The target is a putative PadR-like family transcriptional regulator from Methanocella paludicola.

Target sequence: MDAILERFETEVRRGVMQVTIMCLLDQESYGYDIIRNLKEVGIEVDDGTLYPILRRLEDDQLLVSRWEMKGPRPRKYYVITEYGRDVREKMLTSLASMNTALETMKSRIRRKD

Starting binder sequence: MMEEVKRLIEKLNPTPEEIIALMRMAIRIVEELGERSPESEFFQILAMYLEIRLEEKLEREAQ

Here is the predicted structure of the unmutated complex.
């Protein structure tokens, strides 16, 4: 039971997490802040999981980043691009469509007609 | 290797100033290797880990 559920969640989580991060990065943010905001919505990640996702999103030109070196401590800031906003809208629409399809199928589980 | 480095850092329990120095060294290495190079990836992940540990440590000290 636990292994089956964990496998399912792993397979589903990656796409949802990417969209969630793109939503968080509508405003500029950095690694620690991203992790805290994800935890507040029930998504726990560490640096080893977060960095590859941010790197991929940047490689796909959905994010840009910059180093801030002049403050008391260095930080890398990320923010969504205009292209990223367009893709995010389509991703959110696609997820909503998938949820609608699932709700339809759930109604069939208990159907008696 | 990354997990062994993290465990060493946690055992050493560096001060915030020491963590910042390590971050600056890691970022300097990233700049020398090129941010897009595969070789820089280790140091970029290390820099993010150090950032997280620094922020956690500073929050704890502020309490």
């Amino acid at each position: 039971m636990d292994a089956i559920l964990e496998r399912f969640e792993t397979e589903v989580r990656r796409g949802v997490m990417q969209v969630t991060i793109m939503c968080l990065l509508d405003q500029e943010s950095y690694g620690y802040d991203i992790i805290r905001n994800l935890k507040e919505v029930g998504i726990e990640v560490d640096d080893g999981t977060l960095y590859p996702i941010l790197r991929r999103l940047e490689d796909d030109q959905l994010l840009v980043s910059r180093w801030e070196m002049k403050g008391p401590r260095p930080r890398k800031y990320y923010v969504i691009t205009e292209y990223g906003r367009d893709v995010r809208e389509k991703m959110l629409t696609s997820l909503a469509s998938m949820n609608t399809a699932l709700e339809t199928m759930k109604s069939r589980i208990r159907r008696k007609d | 290797m990354m997990e062994e480095v993290k465990r060493l850092i946690e055992k050493l329990n560096p001060t915030p100033e020491e963590i910042i120095a390590l971050m600056r060294m890691a970022i300097r290495i990233v700049e020398e290797l090129g941010e897009r190079s595969p070789e820089s990836e280790f140091f970029q992940i290390l820099a993010m880990y150090l950032e997280i540990r620094l922020e956690e440590k500073l929050e704890r000290e502020a309490q």

Every structure and binding effect described here is a computed prediction, not a measurement.

## Step 1: E55R + L58F

In the starting design, our first template, binder E55 rests against target Y32 and forms salt bridges with R73 and R75, while binder L58 leans on R73. Together, the mutations are expected to reduce affinity sharply, and the model cannot place the binder reliably. Putting a positive charge beside the target's arginines is a likely cause, though the phenylalanine may contribute.

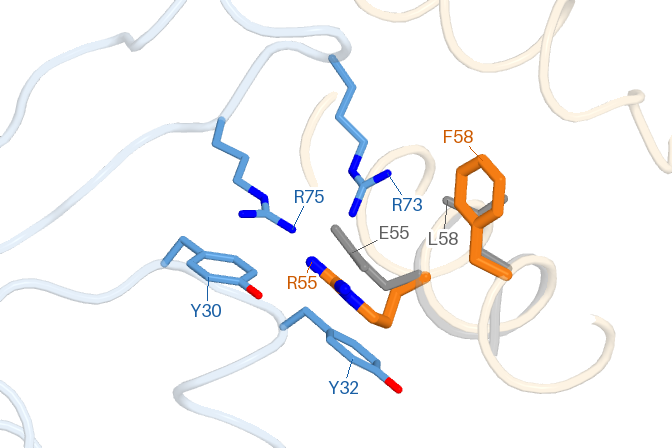
E55R + L58F overlaid on the earlier pose near target Y32, R73 and R75, with old side chains gray, new ones orange and target residues blue. Each close-up shows one of several predicted models, with close polar atoms joined by dashes; some don't hold up in repeat predictions, and the text doesn't count them.

## Step 2: E41Q + E55K

Binder E41 lies against target Y51, and E55 pairs with R73 and R75. A large drop in affinity is expected, again without a trustworthy pose. Charge reversal at 55 is the common thread with step 1, although the effect of E41Q cannot be separated out.

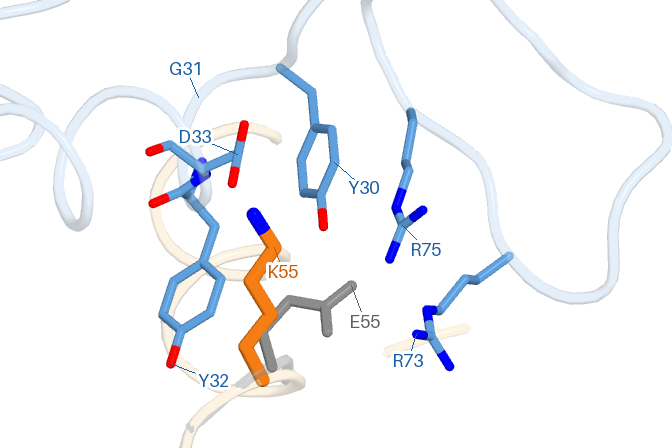
E55K overlaid on the earlier pose, near target Y32, R73 and R75.

## Step 3: M48F

M48, on the binder's third helix, sits against target D47, L50 and Y51. Phenylalanine here is expected to enhance affinity, and this variant becomes the template.

The ring keeps those neighbors and also reaches target G31, L54 and Y78, probably filling a largely hydrophobic pocket better than flexible methionine does. Nearby, binder A47 meets target W67, and binder E51 gains a hydrogen bond to the K76 backbone.

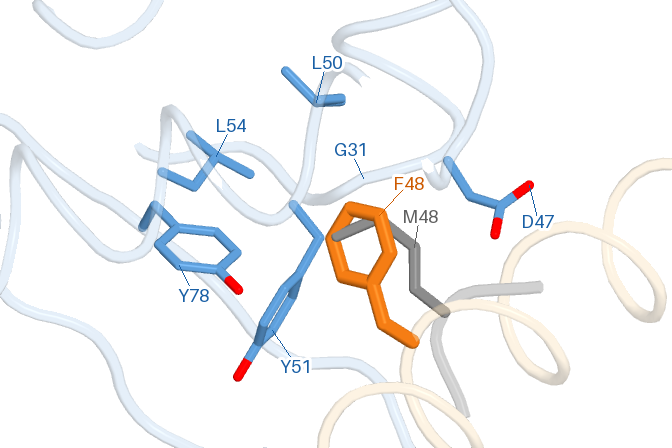
M48F among target G31, D47, L50, Y51, L54 and Y78.

## Step 4: I27V

On the binder's second helix, I27 touches target W67, M69 and P74. Trimming it to valine is expected to leave affinity about the same, so the template stays. V27 loses P74 but keeps W67 and M69, which suggests that a smaller hydrophobic residue covers enough of this patch.

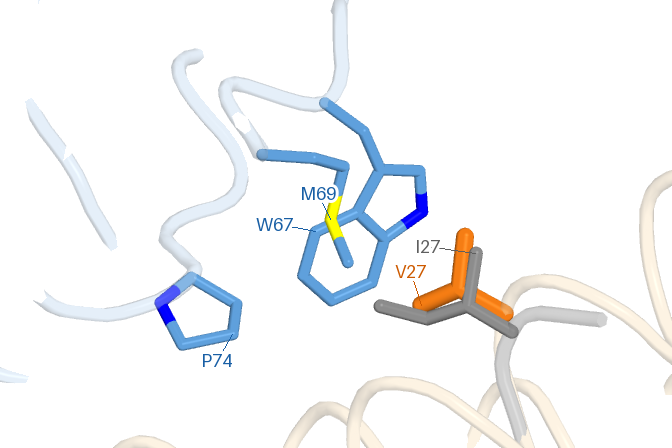
I27V beside target W67, M69 and P74.

## Step 5: E56K

Binder E56 lies along target Y32. Reversing its charge makes little difference to expected affinity, and the mutation is not kept. Lysine rests on the same ring, so this contact probably depends more on the side chain's carbon atoms than on its charged tip.

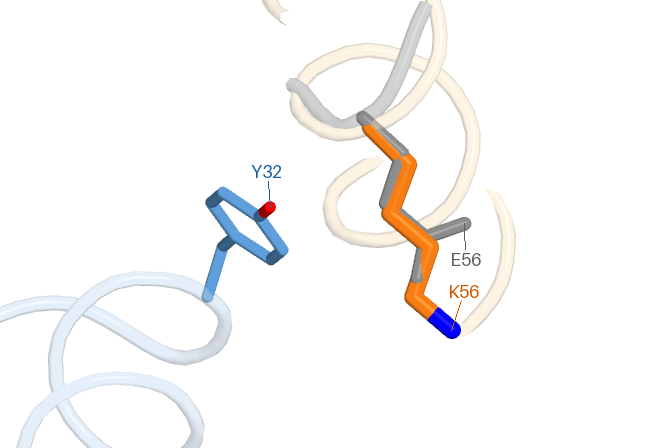
E56K next to target Y32.

## Step 6: E51S

Binder E51 touches target Y30 and hydrogen bonds to the backbone at G31 and K76. With serine, expected affinity is essentially unchanged, and the template stands. S51 makes no lasting contact with the target. Perhaps the glutamate's hydrogen bonds only just repay the cost of removing water from its charge.

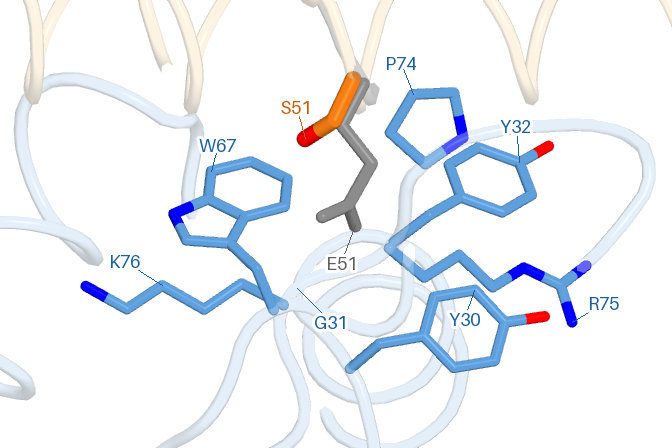
E51S near target Y30, G31 and K76.

## Step 7: L54Y + L58R

Both binder leucines pack against target R73. Replacing them is expected to reduce affinity. The new tyrosine still touches R73, but the arginine finds no stable partner, and binder F48 loses target Y78. Trading a greasy contact for a positive charge near R73 may hurt, though neither mutation is tested alone.

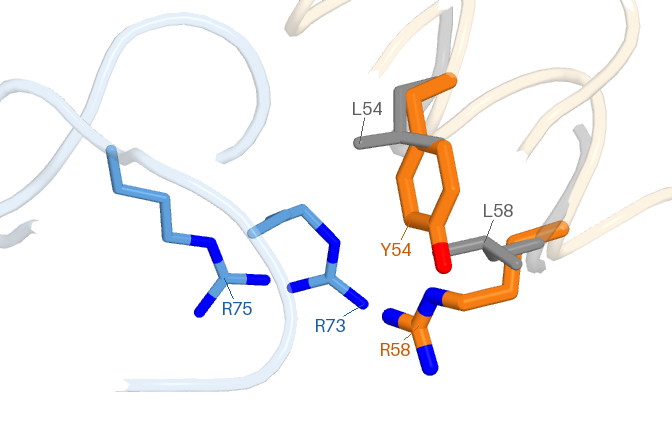
L54Y + L58R near target R73 and R75.

## Step 8: I20F + L58Y

Binder I20 and L58 both touch R73, in a target loop. The aromatic pair is expected to reduce affinity substantially.

F20 shifts to target M69 and P74, while Y58 stays on R73 and hydrogen bonds to the P72 backbone. Binder R24 and I27 both lose P74, so the added bulk may disturb the fit against this loop.

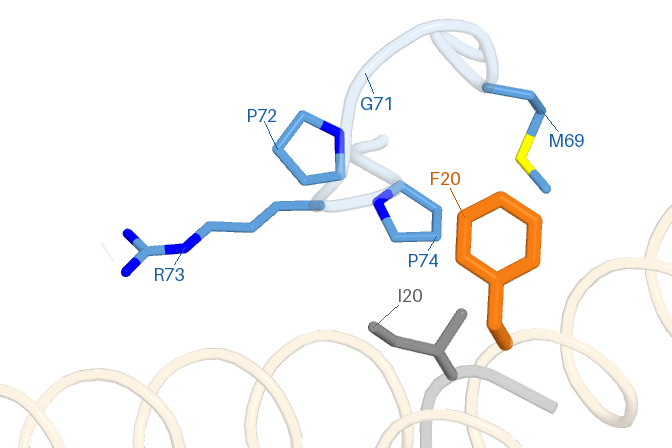
I20F beside target M69, R73 and P74.

## Step 9: I20Y + F48I

Binder I20 touches target R73, and F48 occupies the pocket around L50 and Y51. Expected affinity falls steeply.

I48 contacts target Y51, W67 and K76, giving up the rest of the pocket; a short, branched side chain probably cannot reach as far in. Y20 moves to target P72 and P74, and binder R24 and I27 again lose P74. Either change could account for the loss.

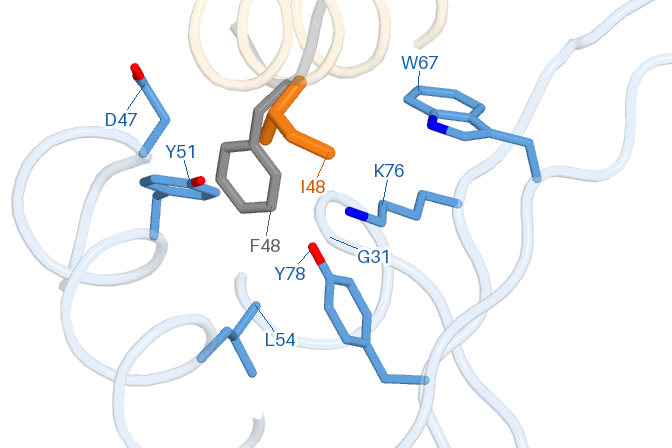
F48I with target D47, Y51, L54, W67, K76 and Y78.

## Step 10: E35Q

E35, in a binder loop, forms salt bridges with target R55 and K76 but also sits near the like-charged E58. Neutralizing it is expected to reduce affinity. Q35 keeps a backbone hydrogen bond to target R55 and adds a hydrogen bond to E58. In this template, that apparently does not make up for the lost salt bridges.

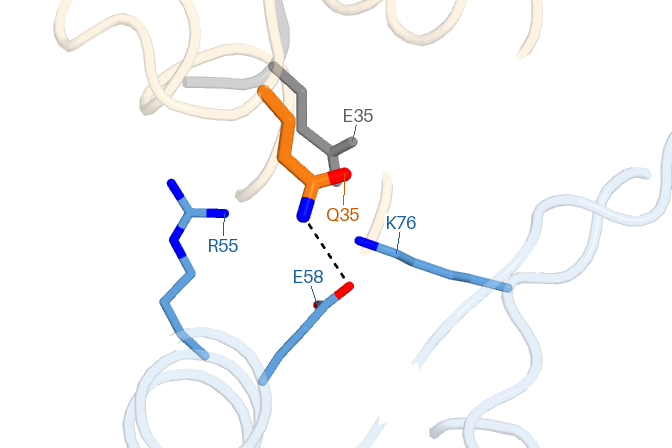
E35Q among target R55, E58 and K76.

## Step 11: Q44R + E56P

Binder Q44 only grazes target Y51, R55 and K76, while E56 rests on Y32. This combination is expected to reduce affinity greatly.

R44 hydrogen bonds to target Y51 but brings its charge close to target R55. P56 still touches Y32, yet proline lacks the backbone NH that a helix needs. Repulsion and helix distortion are both plausible causes.

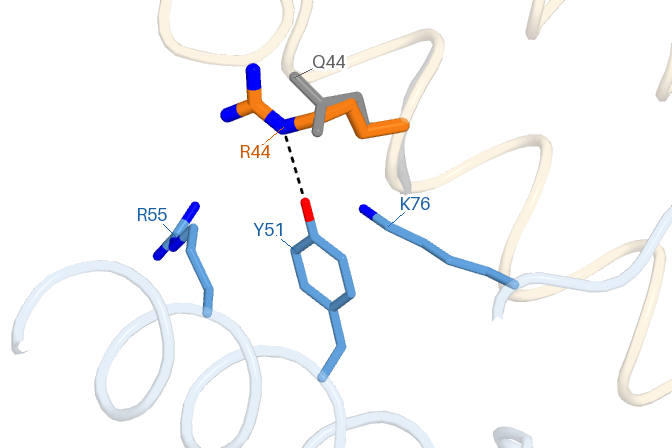
Q44R near target Y51, R55 and K76.

## Step 12: E51I

This step revisits binder E51, which touches target Y30 and bonds to the G31 and K76 backbone. Isoleucine is expected to reduce affinity by a wide margin.

I51 lies against target R75, and binder F48 loses G31 and Y78. Since serine was tolerated, missing hydrogen bonds alone cannot explain this. More likely, a branched, nonpolar side chain crowds the polar backbone here.

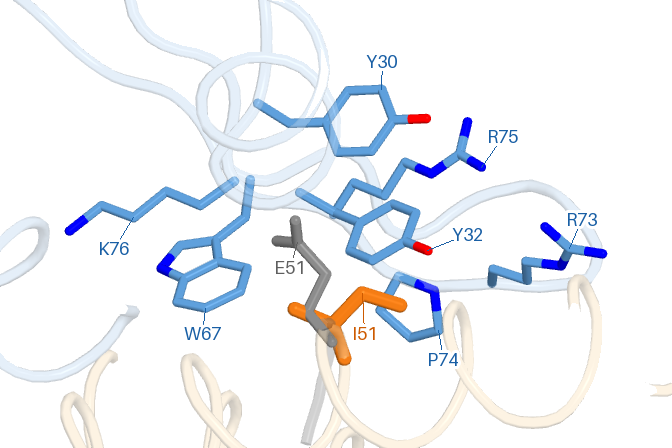
E51I near target Y30, R75 and K76.

## Step 13: E55K + E56Y

Binder E55 touches target Y30 and Y32 and pairs with R73 and R75; E56 touches Y32. The expected result is a large reduction in affinity.

Both new residues contact Y32, but K55 faces the target's arginines with a like charge, and binder E51 loses its hydrogen bonds to the target backbone. Repulsion would fit steps 1 and 2 as well, although position 55 never changes alone.

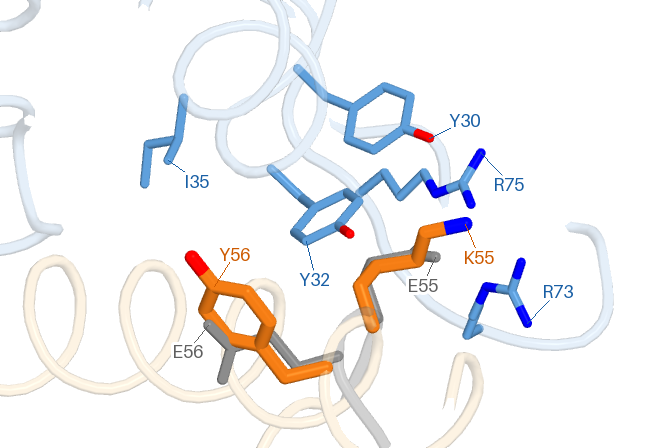
E55K + E56Y near target Y32, R73 and R75.

## Step 14: Y49M + E56K

Binder Y49 lies against target D47, and E56 against Y32. The pair is expected to enhance affinity, and both mutations join M48F in the template.

Each new residue keeps the same partner. Binder M2 now reaches target G48 and Y51, while binder K6 loses its salt bridge to D47, and F48 loses G31 and Y78. E56K alone was neutral, which points to Y49M or the combination, but the contacts offer no clear explanation.

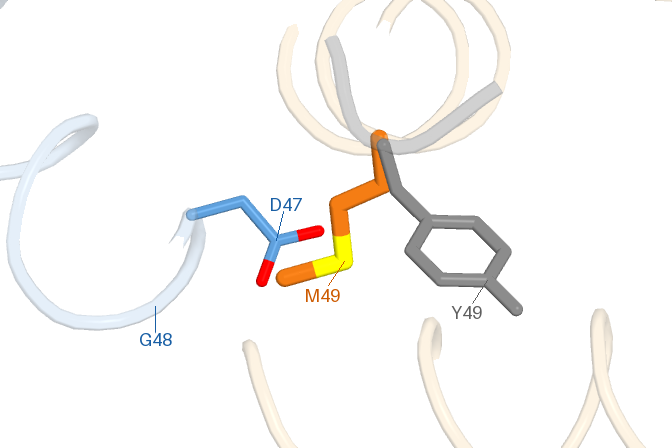
Y49M beside target D47 and G48.

## Step 15: M2L + E35Q

Binder M2 covers target G48 and Y51, while E35 pairs with K76 and sits near E58. Expected affinity holds roughly steady, so neither mutation is adopted.

L2 moves to target P52, and Q35 again hydrogen bonds to E58. In this template E35 already lacks its salt bridge to target R55, so it may have less to lose than in step 10. M2L could also be compensating.

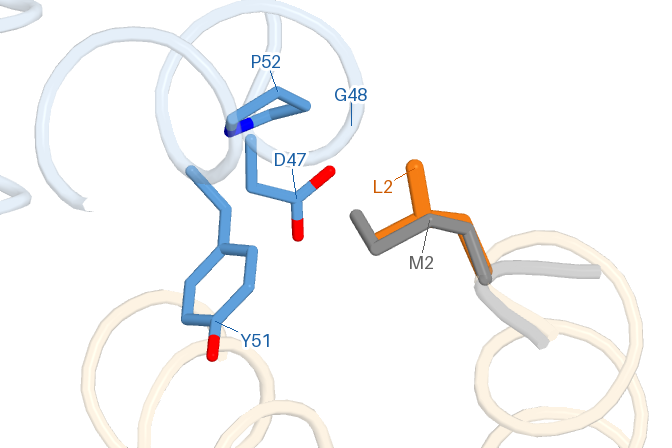
M2L near target G48, Y51 and P52.

## Step 16: E51I

In the current template, binder E51 rests on target R75 and hydrogen bonds to the K76 backbone. Once more, isoleucine is expected to reduce affinity sharply. It now touches R73 instead, and binder E55 loses target Y30. The same result in both templates supports a poor local fit.

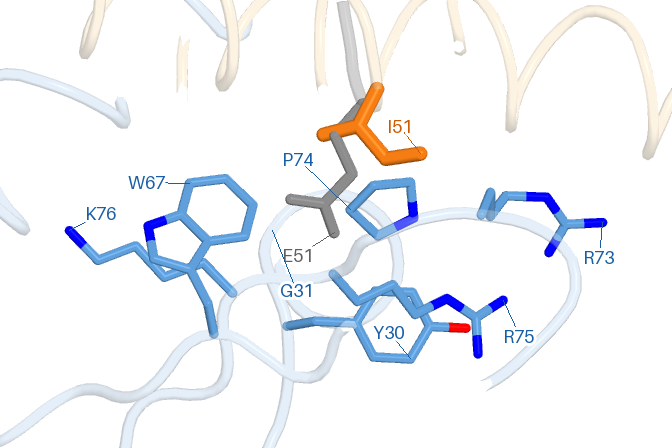
E51I near target R73, R75 and K76.

## Step 17: K6Q + R36Q

Binder K6 only brushes target D46, D47 and G48, and binder R36 is at the fringe of target D59. No real change in affinity is expected, and the template is retained. Q6 has no persistent partner, and Q36 merely skims target R55 and D59. Both positions seem peripheral in this template.

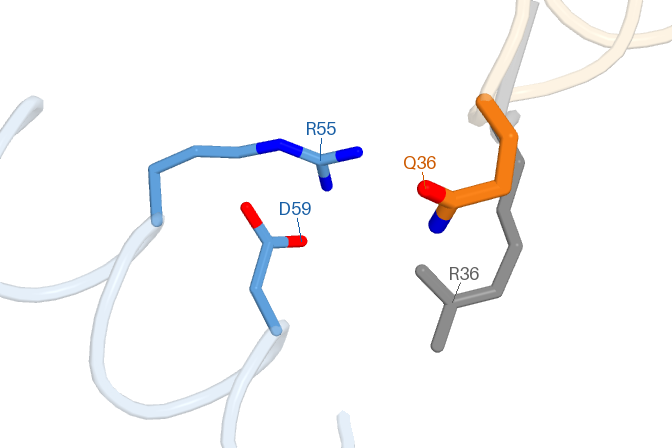
R36Q near target R55 and D59.

## Step 18: I27T

Binder I27 still sits on target W67, M69 and P74. Threonine is expected to reduce affinity. Like valine in step 4, it keeps W67 and M69 and loses P74. The two have nearly the same shape, so the likely problem is threonine's hydroxyl on a hydrophobic patch, though the templates differ.

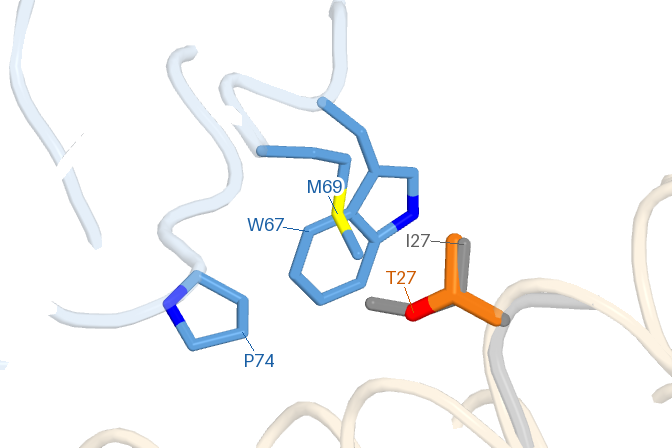
I27T beside target W67, M69 and P74.

## Step 19: Q44E + E59D

Binder Q44 hydrogen bonds to target R55, and binder E59 both packs against and hydrogen bonds to Y32. Expected affinity is about level, leaving the template as it is.

E44 forms a salt bridge with target R55, and the shorter aspartate preserves the Y32 contacts. Binder E41 loses its hydrogen bond to target Y51, which may offset any gain.

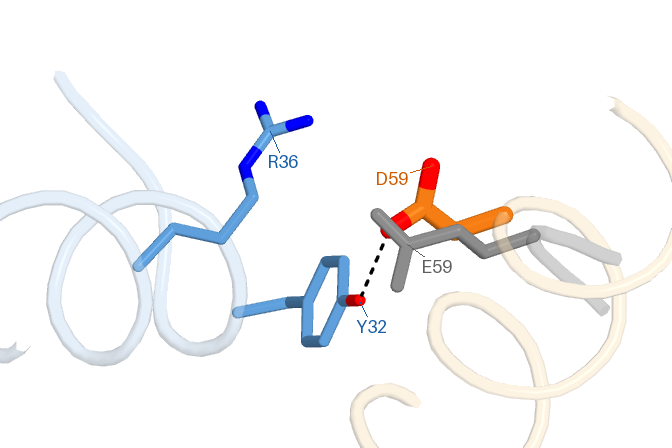
E59D near target Y32 and R36.

## What this target wants

The best design comes from step 14 and carries M48F + Y49M + E56K. Its interface is modelled with confidence, and its expected affinity is far above that of the start.

Final binder sequence: MMEEVKRLIEKLNPTPEEIIALMRMAIRIVEELGERSPESEFFQILAFMLEIRLEKKLEREAQ

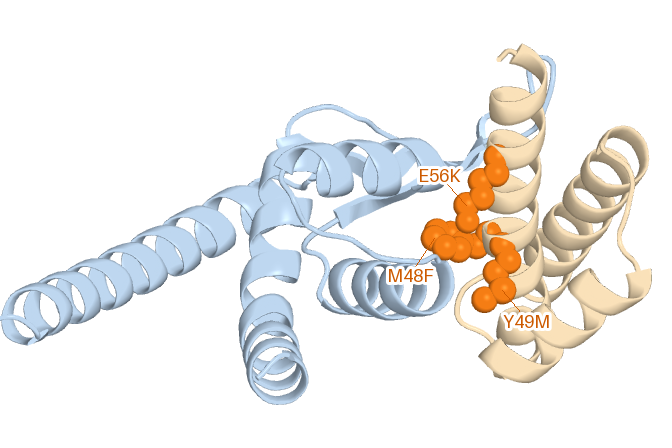
The final complex, with the target pale blue, the binder pale orange and side chains that differ from the start as orange spheres.

The binder's third helix carries most of the interface. The predictions favor phenylalanine at 48, against target D47, L50, Y51 and L54, and methionine at 49, at least alongside lysine at 56. Binder I45 and I52 add packing on target Y51 and Y32 respectively, though neither was varied.

They also favor glutamate at binder position 55, facing target R73 and R75, and a hydrophobic residue such as isoleucine or valine at 27, on W67 and M69. Glutamate at 35, near target K76, is the safer choice. Position 51 accepts glutamate or serine, while 6 and 36 tolerate glutamine and 44 and 59 tolerate acidic residues.

The clearest substitutions to avoid are isoleucine at binder position 51 and threonine at 27. On evidence from paired mutations only, the predictions also disfavor positive charges at 44, 55 and 58, aromatic rings in place of I20, L54 and L58 along the target's R73 loop, isoleucine at 48, and proline within the third helix.